Designing a minibinder against an MSMEG_0570 family protein

The target, a bacterial nitrogen starvation response protein of the MSMEG_0570 family: MPETNFQIQWPDGDQELCYSPSLVVKKYFNADQDYSLSEFVALSRTALQDGSDRVKAQFGFPCSKALGQLKIIEDKAKKYSNLSDPKVRLLKFIDVQPTE

The starting binder, 94 residues long: SRDRRLLRRLLRGIARVIRAFQEDGDRRFYFNLVKQMLEDTRNELGNPGQRRELRRIKRFLERRYQEVRNMPSPQPMLDLFREIYRLALRVHNQ

The predicted pose of the binder on its target:
């Protein structure tokens, strides 16, 4: 199952490397693009739940790492909820090679 | 029983990992997935002895992974997943 990471920048400039269990996240996001905070959270939820559902279909267990990443995103988004029109920038994808 | 059904689900999950690992060999992905399966099953089990055994199996997996993750051949990792299956089967048969 090819994994990927997506590097993001929060509205205050803080950067985070986010995990995805599947390349499906690339269907929802474009690199070097800004998203409103609410859109970023909604797309993240859809993409990470889709990735977890794919793992569950194949192995019978959801992907806890994907769902944990979603919780981190949802919790951290609350930090910026008082800002006017907060933006999150997806900087790039960093694919994880299967040799590790 | 509910505990037996949970352990059968765990065994099926590990078996699926063994088959998938022979095809794509992603050591880190499958290590994390089996570790999660053990932890999720342990958290759902009612029997305290079986919960302790799954914790011991998870710790064994974690230690052995550090030893085999960077070996040139994937075979030691595959053998480790097969050992985890055998250990989980013993817990199921308690």
């Amino acid at each position: 199952m090819p994994e990927t990471n997506f590097q993001i920048q929060w509205p205050d400039g803080d950067q985070e490397l986010c995990y995805s269990p599947s390349l499906v996240v690339k269907k929802y996001f474009n690199a070097d693009q800004d998203y409103s905070l609410s859109e970023f959270v909604a797309l993240s939820r859809t993409a990470l739940q889709d990735g977890s559902d794919r793992v569950k279909a194949q192995f019978g267990f959801p992907c806890s790492k994907a769902l944990g990443q979603l919780k981190i995103i949802e919790d951290k988004a609350k930090k910026y909820s008082n800002l006017s029109d907060p933006k999150v920038r997806l900087l790039k994808f960093i694919d994880v090679q299967p040799t590790e | 029983s509910r505990d037996r059904r949970l352990l059968r689900r765990l065994l099926r999950g590990i078996a699926r990992v063994i088959r998938a690992f022979q095809e794509d060999g992603d050591r880190r992905f499958y290590f994390n997935l089996v570790k999660q399966m053990l932890e999720d099953t342990r958290n759902e089990l009612g029997n305290p002895g079986q919960r302790r055994e799954l914790r011991r199996i998870k710790r064994f997996l974690e230690r052995r992974y550090q030893e085999v993750r960077n070996m040139p051949s994937p075979q030691p990792m595959l053998d480790l997943f097969r050992e985890i299956y055998r250990l989980a089967l013993r817990v199921h048969n308690q």

The binder's first two helices meet the target around Val55, Phe59 and Phe61, with the target's Pro62 to Lys65 stretch and both chain ends nearby. All structures here are predictions, and every outcome is inferred from them without measurement. Each trial alters the binder and is compared with the incumbent, the best design so far.

Trial 1. What happens on changing Asp40 to Tyr in helix 2? Result: Predicted binding is essentially unchanged. Both side chains rest against the target's Phe61, and the aromatic ring finds no new partner. Asp40 stays.

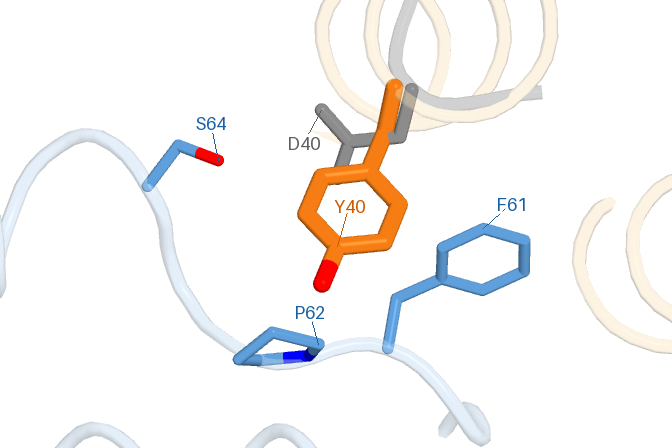
Asp40 to Tyr near the target's Phe61, Pro62 and Ser64, with the old side chain gray, the new one orange and target residues blue. Each close-up shows one of several predicted models, with close polar atoms joined by dashes; a bond that most other predictions lack is treated as absent in the text.

Trial 2. How do Arg28 to Tyr and Leu33 to Pro fare in helix 2? Result: The variant ranks far worse, and no reliable binding arrangement emerges. Arg28 forms a salt bridge with the target's Glu3 in the incumbent, while Leu33 covers its Val55 and Phe59. Proline may disrupt the helix, but either replacement could be responsible.

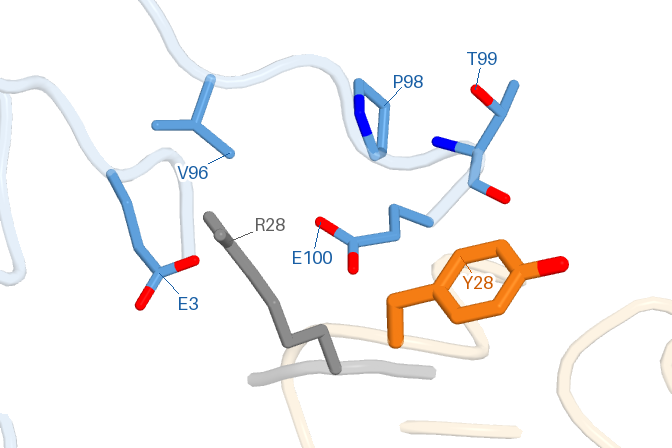
Arg28 to Tyr, overlaid on the earlier design's pose, near the target's Glu3, Val96 and Pro98.

Trial 3. What follows from Pro48 to Glu in helix 3 and Asn70 to Gly in a loop? Result: The pair is predicted to be neutral. Neither position keeps contact with the target, before or after, and neither replacement is retained.

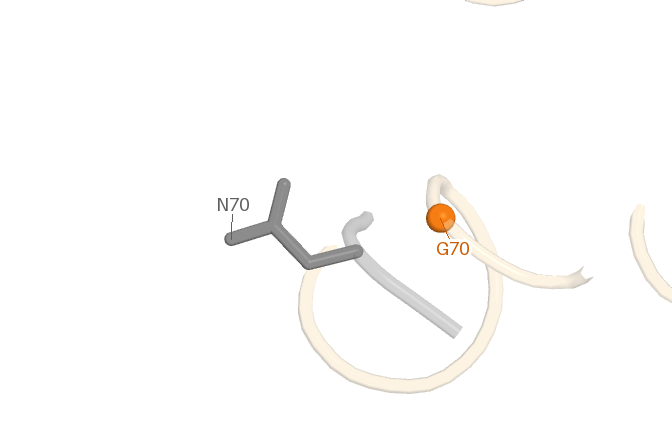
Asn70 to Gly, with no target residue close enough to draw.

Trial 4. What does Asn32 to Asp do in helix 2? Result: Predicted affinity increases. Asn32 only grazes the target's Lys65, whereas Asp32 lies against it and forms a salt bridge. A complementary charge at almost the same size probably explains the gain, although the binder's Gln36 loses contact with the target's Cys63. This becomes the incumbent.

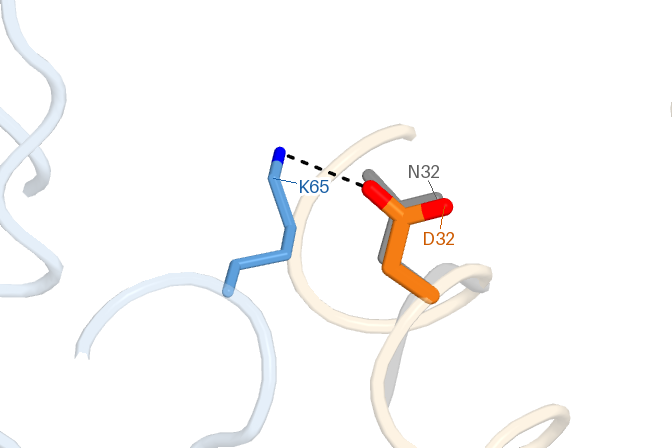
Asn32 to Asp beside the target's Lys65.

Trial 5. How does Asp24 to Arg, in the loop after helix 1, compare? Result: It ranks about level. A hydrogen bond to the target's Met1 backbone gives way to contact with its Pro98, and the binder's Gln36 again meets the target's Cys63. These exchanges may cancel out. Asp24 stays.

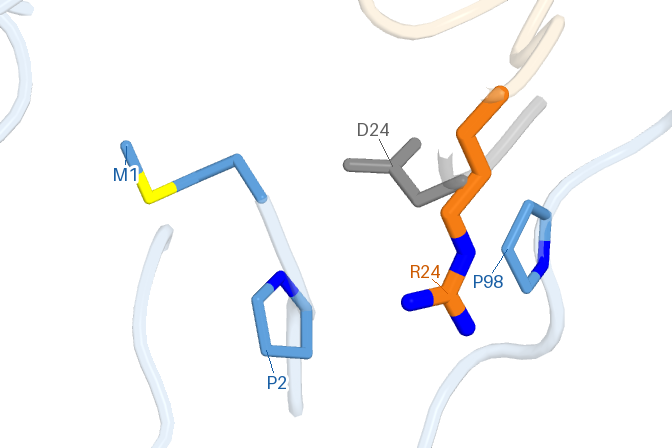
Asp24 to Arg near the target's Met1, Pro2 and Pro98.

Trial 6. What comes of Arg27 to Tyr with Lys35 to Ala in helix 2? Result: Predicted binding is improved. Arg27 only brushes the target's Thr99, and Lys35, Tyr27 and Ala35 have no persistent target partner, so the contacts do not explain the gain. Both replacements are carried forward.

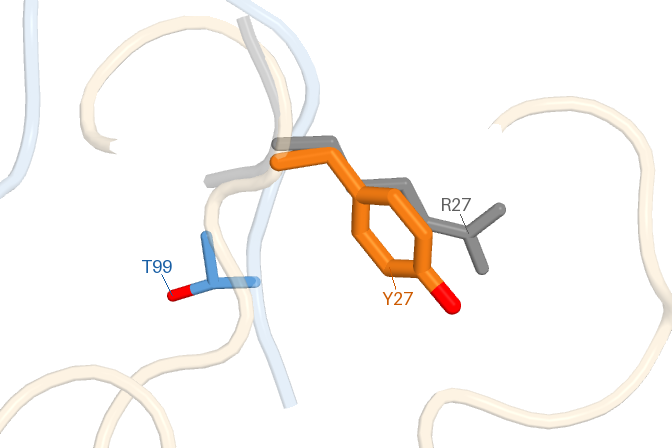
Arg27 to Tyr near the target's Thr99.

Trial 7. How does the binder respond to Arg28 to Gln and Gln36 to Tyr? Result: Predicted affinity decreases sharply. Gln36 hydrogen-bonds to the target's Ser64 and to the backbone of Pro62 and Ser64. Tyr36 lies against Phe61, Pro62 and Ser64 without those bonds. Gln28 removes a positive charge near the target's Lys65 but holds no contact. The lost bonds are a plausible cause, though not isolated.

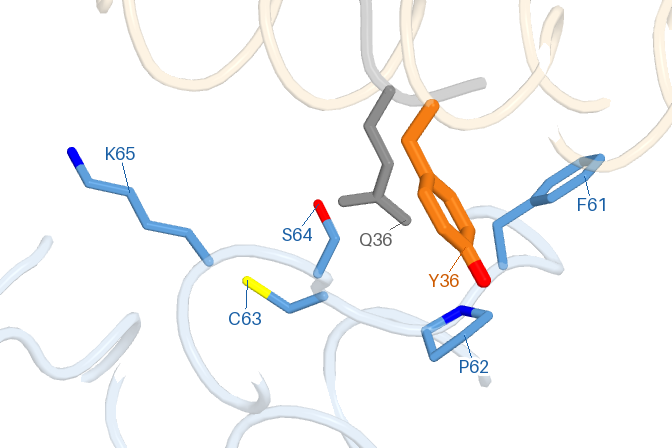
Gln36 to Tyr beside the target's Phe61 to Lys65 stretch.

Trial 8. What is the effect of Tyr30 to Asn in helix 2? Result: The replacement is predicted to be strongly deleterious. Tyr30 both covers the target's Phe59 and hydrogen-bonds to its Met1 backbone. The shorter Asn hardly reaches Phe59 and loses the bond, while the binder's Asp32 packs less against the target's Lys65. Tyrosine's ring and reach appear to matter.

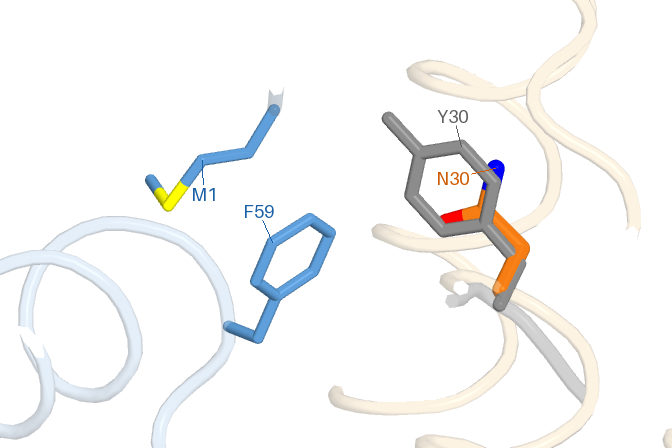
Tyr30 to Asn near the target's Met1 and Phe59.

Trial 9. Where do Arg28 to Lys and Gln36 to Met lead? Result: The variant ranks worse. Lys28 keeps a positive charge near the target's Lys65. Met36 still touches its Cys63 and Ser64 but lacks the amide that makes Gln36's hydrogen bonds. Packing against the target's Val55 and Lys65 also diminishes. This again suggests that Gln36 matters, though position 28 changes too.

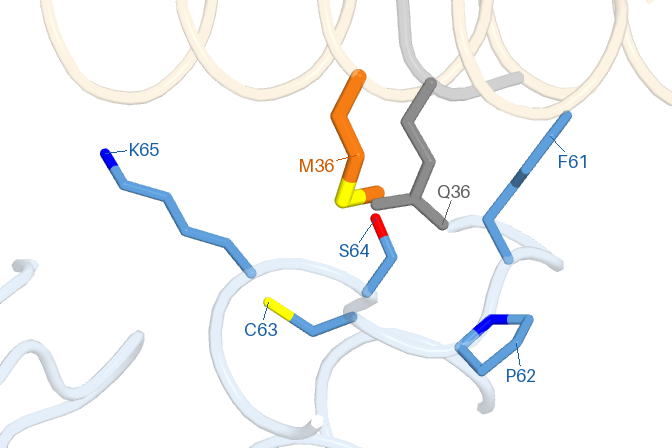
Gln36 to Met near the target's Pro62, Cys63 and Ser64.

Trial 10. What about Ala20 to Phe in helix 1 with Phe29 to Trp in helix 2? Result: Predicted binding is reduced. Phe20 touches the target's Phe59, as Ala20 does. Trp29 keeps Phe29's contacts with the target's Met1, Glu3, Val55 and Phe59, adding a hydrogen bond to Glu3. However, the binder's Tyr30 loses its bond to Met1, and its Leu33 leaves Val55. The added bulk may displace these neighbors.

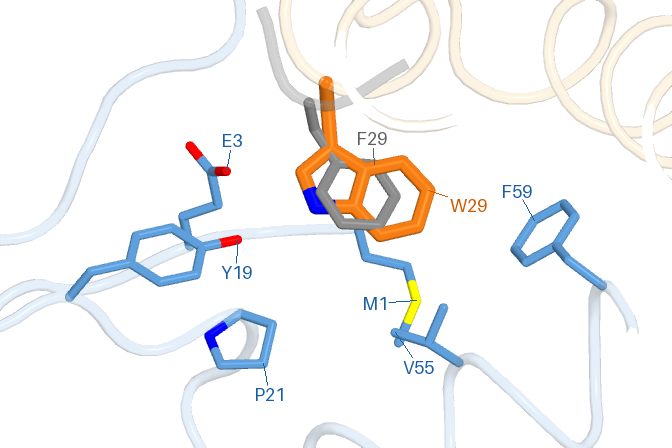
Phe29 to Trp among the target's Met1, Glu3, Val55 and Phe59.

Trial 11. How does Asp24 to Arg fare in the present incumbent? Result: Predicted affinity stays about the same. Arg24 trades the bond to the target's Met1 backbone for contact with its Pro2, and the binder's Phe29 slips off the target's Val55. The replacement is not kept.

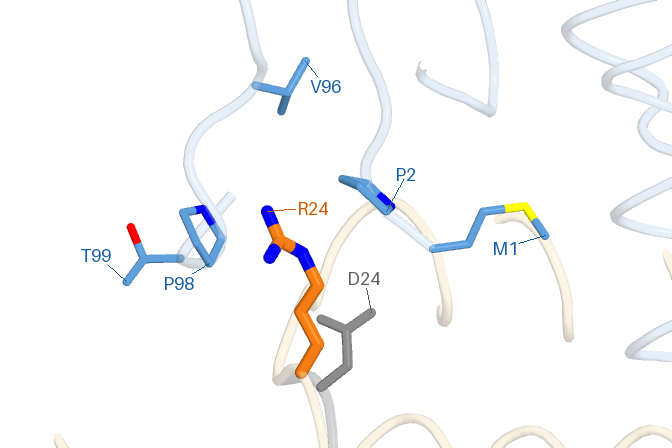
Asp24 to Arg near the target's Met1, Pro2 and Pro98.

Trial 12. What do Phe29 to Arg and Met37 to Leu produce in helix 2? Result: They are predicted to destabilize the complex greatly. Arg29 hydrogen-bonds to the target's backbone at Met1 and Pro21 but abandons Val55 and Phe59. Leu37 keeps Met37's contact with the target's Phe61 but loses Phe59. Elsewhere, bonds form to the target's Ser64 and Lys65, while the binder's Asp24 and Tyr30 lose theirs to Met1. The new polar contacts apparently cannot offset these losses.

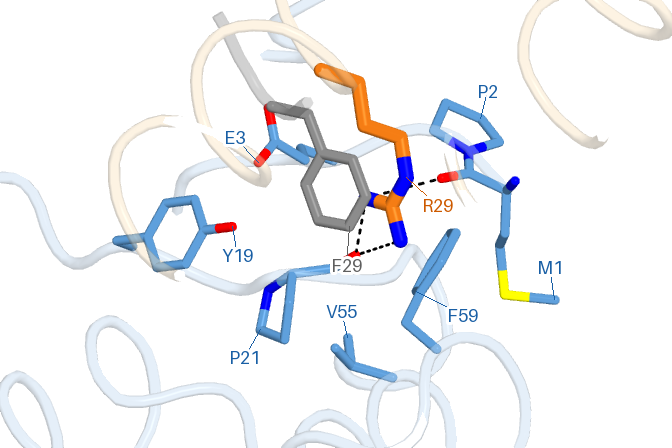
Phe29 to Arg among the target's Met1, Glu3, Pro21, Val55 and Phe59.

Trial 13. What does Arg9 to Lys do in helix 1? Result: Predicted binding is effectively unchanged. Both long, positive side chains lie against the target's Phe61, so either seems adequate. Arg9 remains.

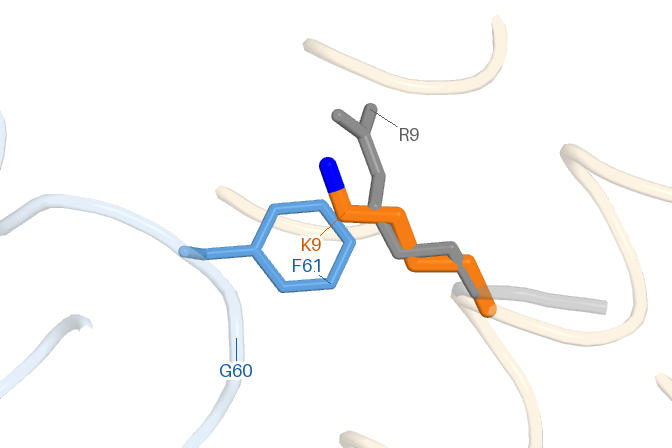
Arg9 to Lys beside the target's Gly60 and Phe61.

Trial 14. How do Ala20 to Asp and Phe29 to Asn compare with the incumbent? Result: The variant ranks far worse and has no dependable placement on the target. Both original residues touch the target's Phe59, and Phe29 also covers its Val55. Polar side chains probably suit this oily surface poorly, though their separate effects are unknown.

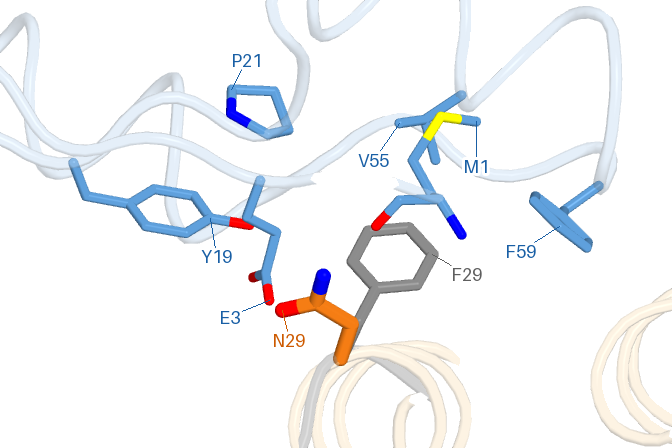
Phe29 to Asn, overlaid on the earlier design's pose, near the target's Met1, Glu3, Val55 and Phe59.

Trial 15. What follows from Asp26 to Ser in the loop and Leu33 to Val in helix 2? Result: Predicted binding is greatly reduced. Ser26 removes a negative charge near the target's Glu3 but only skims Glu3 and Pro98. The shorter Val33 retains the target's Phe59 and loses Val55, while the binder's Gln36 loses its bonds to the target's backbone. Poorer packing at position 33 is a likely contributor.

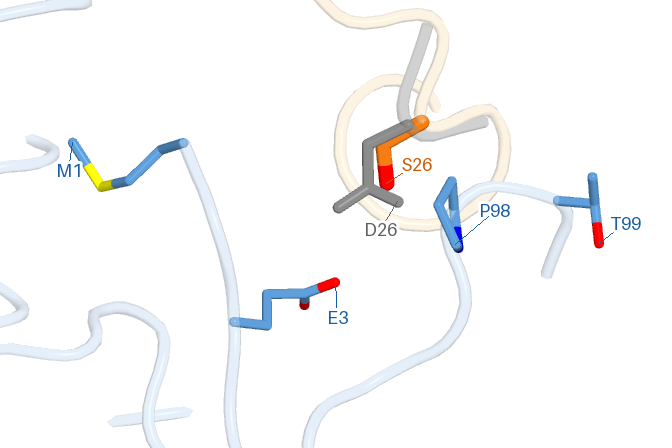
Asp26 to Ser near the target's Glu3 and Pro98.

Trial 16. What happens with Asp24 to Arg and Asp26 to Ser together? Result: The pair is predicted to stabilize the complex. Ser26 replaces a like-charge encounter with the target's Glu3 by a hydrogen bond. Arg24 gives up the bond to the target's Met1 and only grazes Met1 and Pro2, and the binder's Phe29 also leaves Met1. Since Arg24 alone is neutral in trial 11, Ser26 appears to make the difference, at least alongside it. Both are kept.

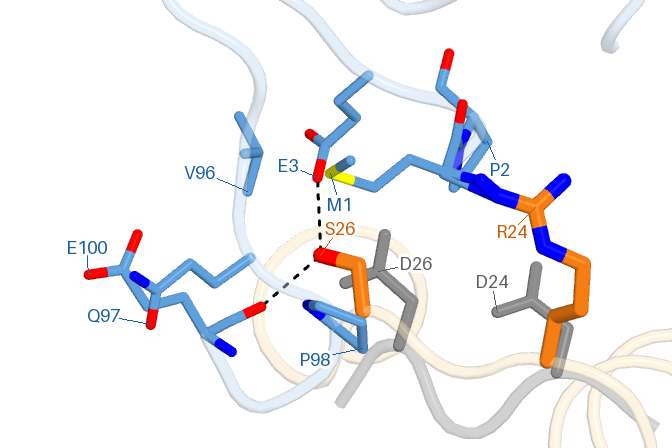
Asp24 to Arg and Asp26 to Ser near the target's Met1, Pro2, Glu3 and Pro98.

The best design is that of trial 16. It carries Arg24, Ser26, Tyr27, Asp32 and Ala35, ranks far better than the start, and has a confidently predicted interface. Its backbone at Tyr27 and Arg28 also hydrogen-bonds to the target's backbone at Pro98 and Glu100, respectively.

Final sequence: SRDRRLLRRLLRGIARVIRAFQERGSYRFYFDLVAQMLEDTRNELGNPGQRRELRRIKRFLERRYQEVRNMPSPQPMLDLFREIYRLALRVHNQ

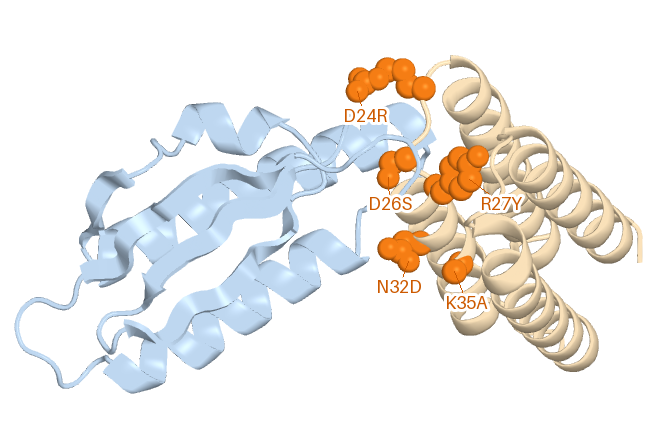
The final complex, with the target pale blue, the binder pale orange and side chains that differ from the start as orange spheres.

What does this target want? The predictions favor hydrophobic cover for its Val55, Phe59 and Phe61, supplied by the binder's aromatic Phe29 and Tyr30, aliphatic Leu33 and Met37, and small Ala20. Around that patch, they favor an amide at binder position 36 for the target's Pro62 and Ser64, an acid at 32 for its Lys65, and a small, uncharged hydrogen-bonding group at 26 for its Glu3. Binder positions 9 and 40 tolerate the alternatives tried.

The predictions disfavor shortening, enlarging or adding polarity to the side chains over the hydrophobic patch, placing proline in helix 2, and giving up Gln36's hydrogen bonds. Apart from the case of Tyr30, these warnings rest on paired replacements, so the cost of each alone remains uncertain.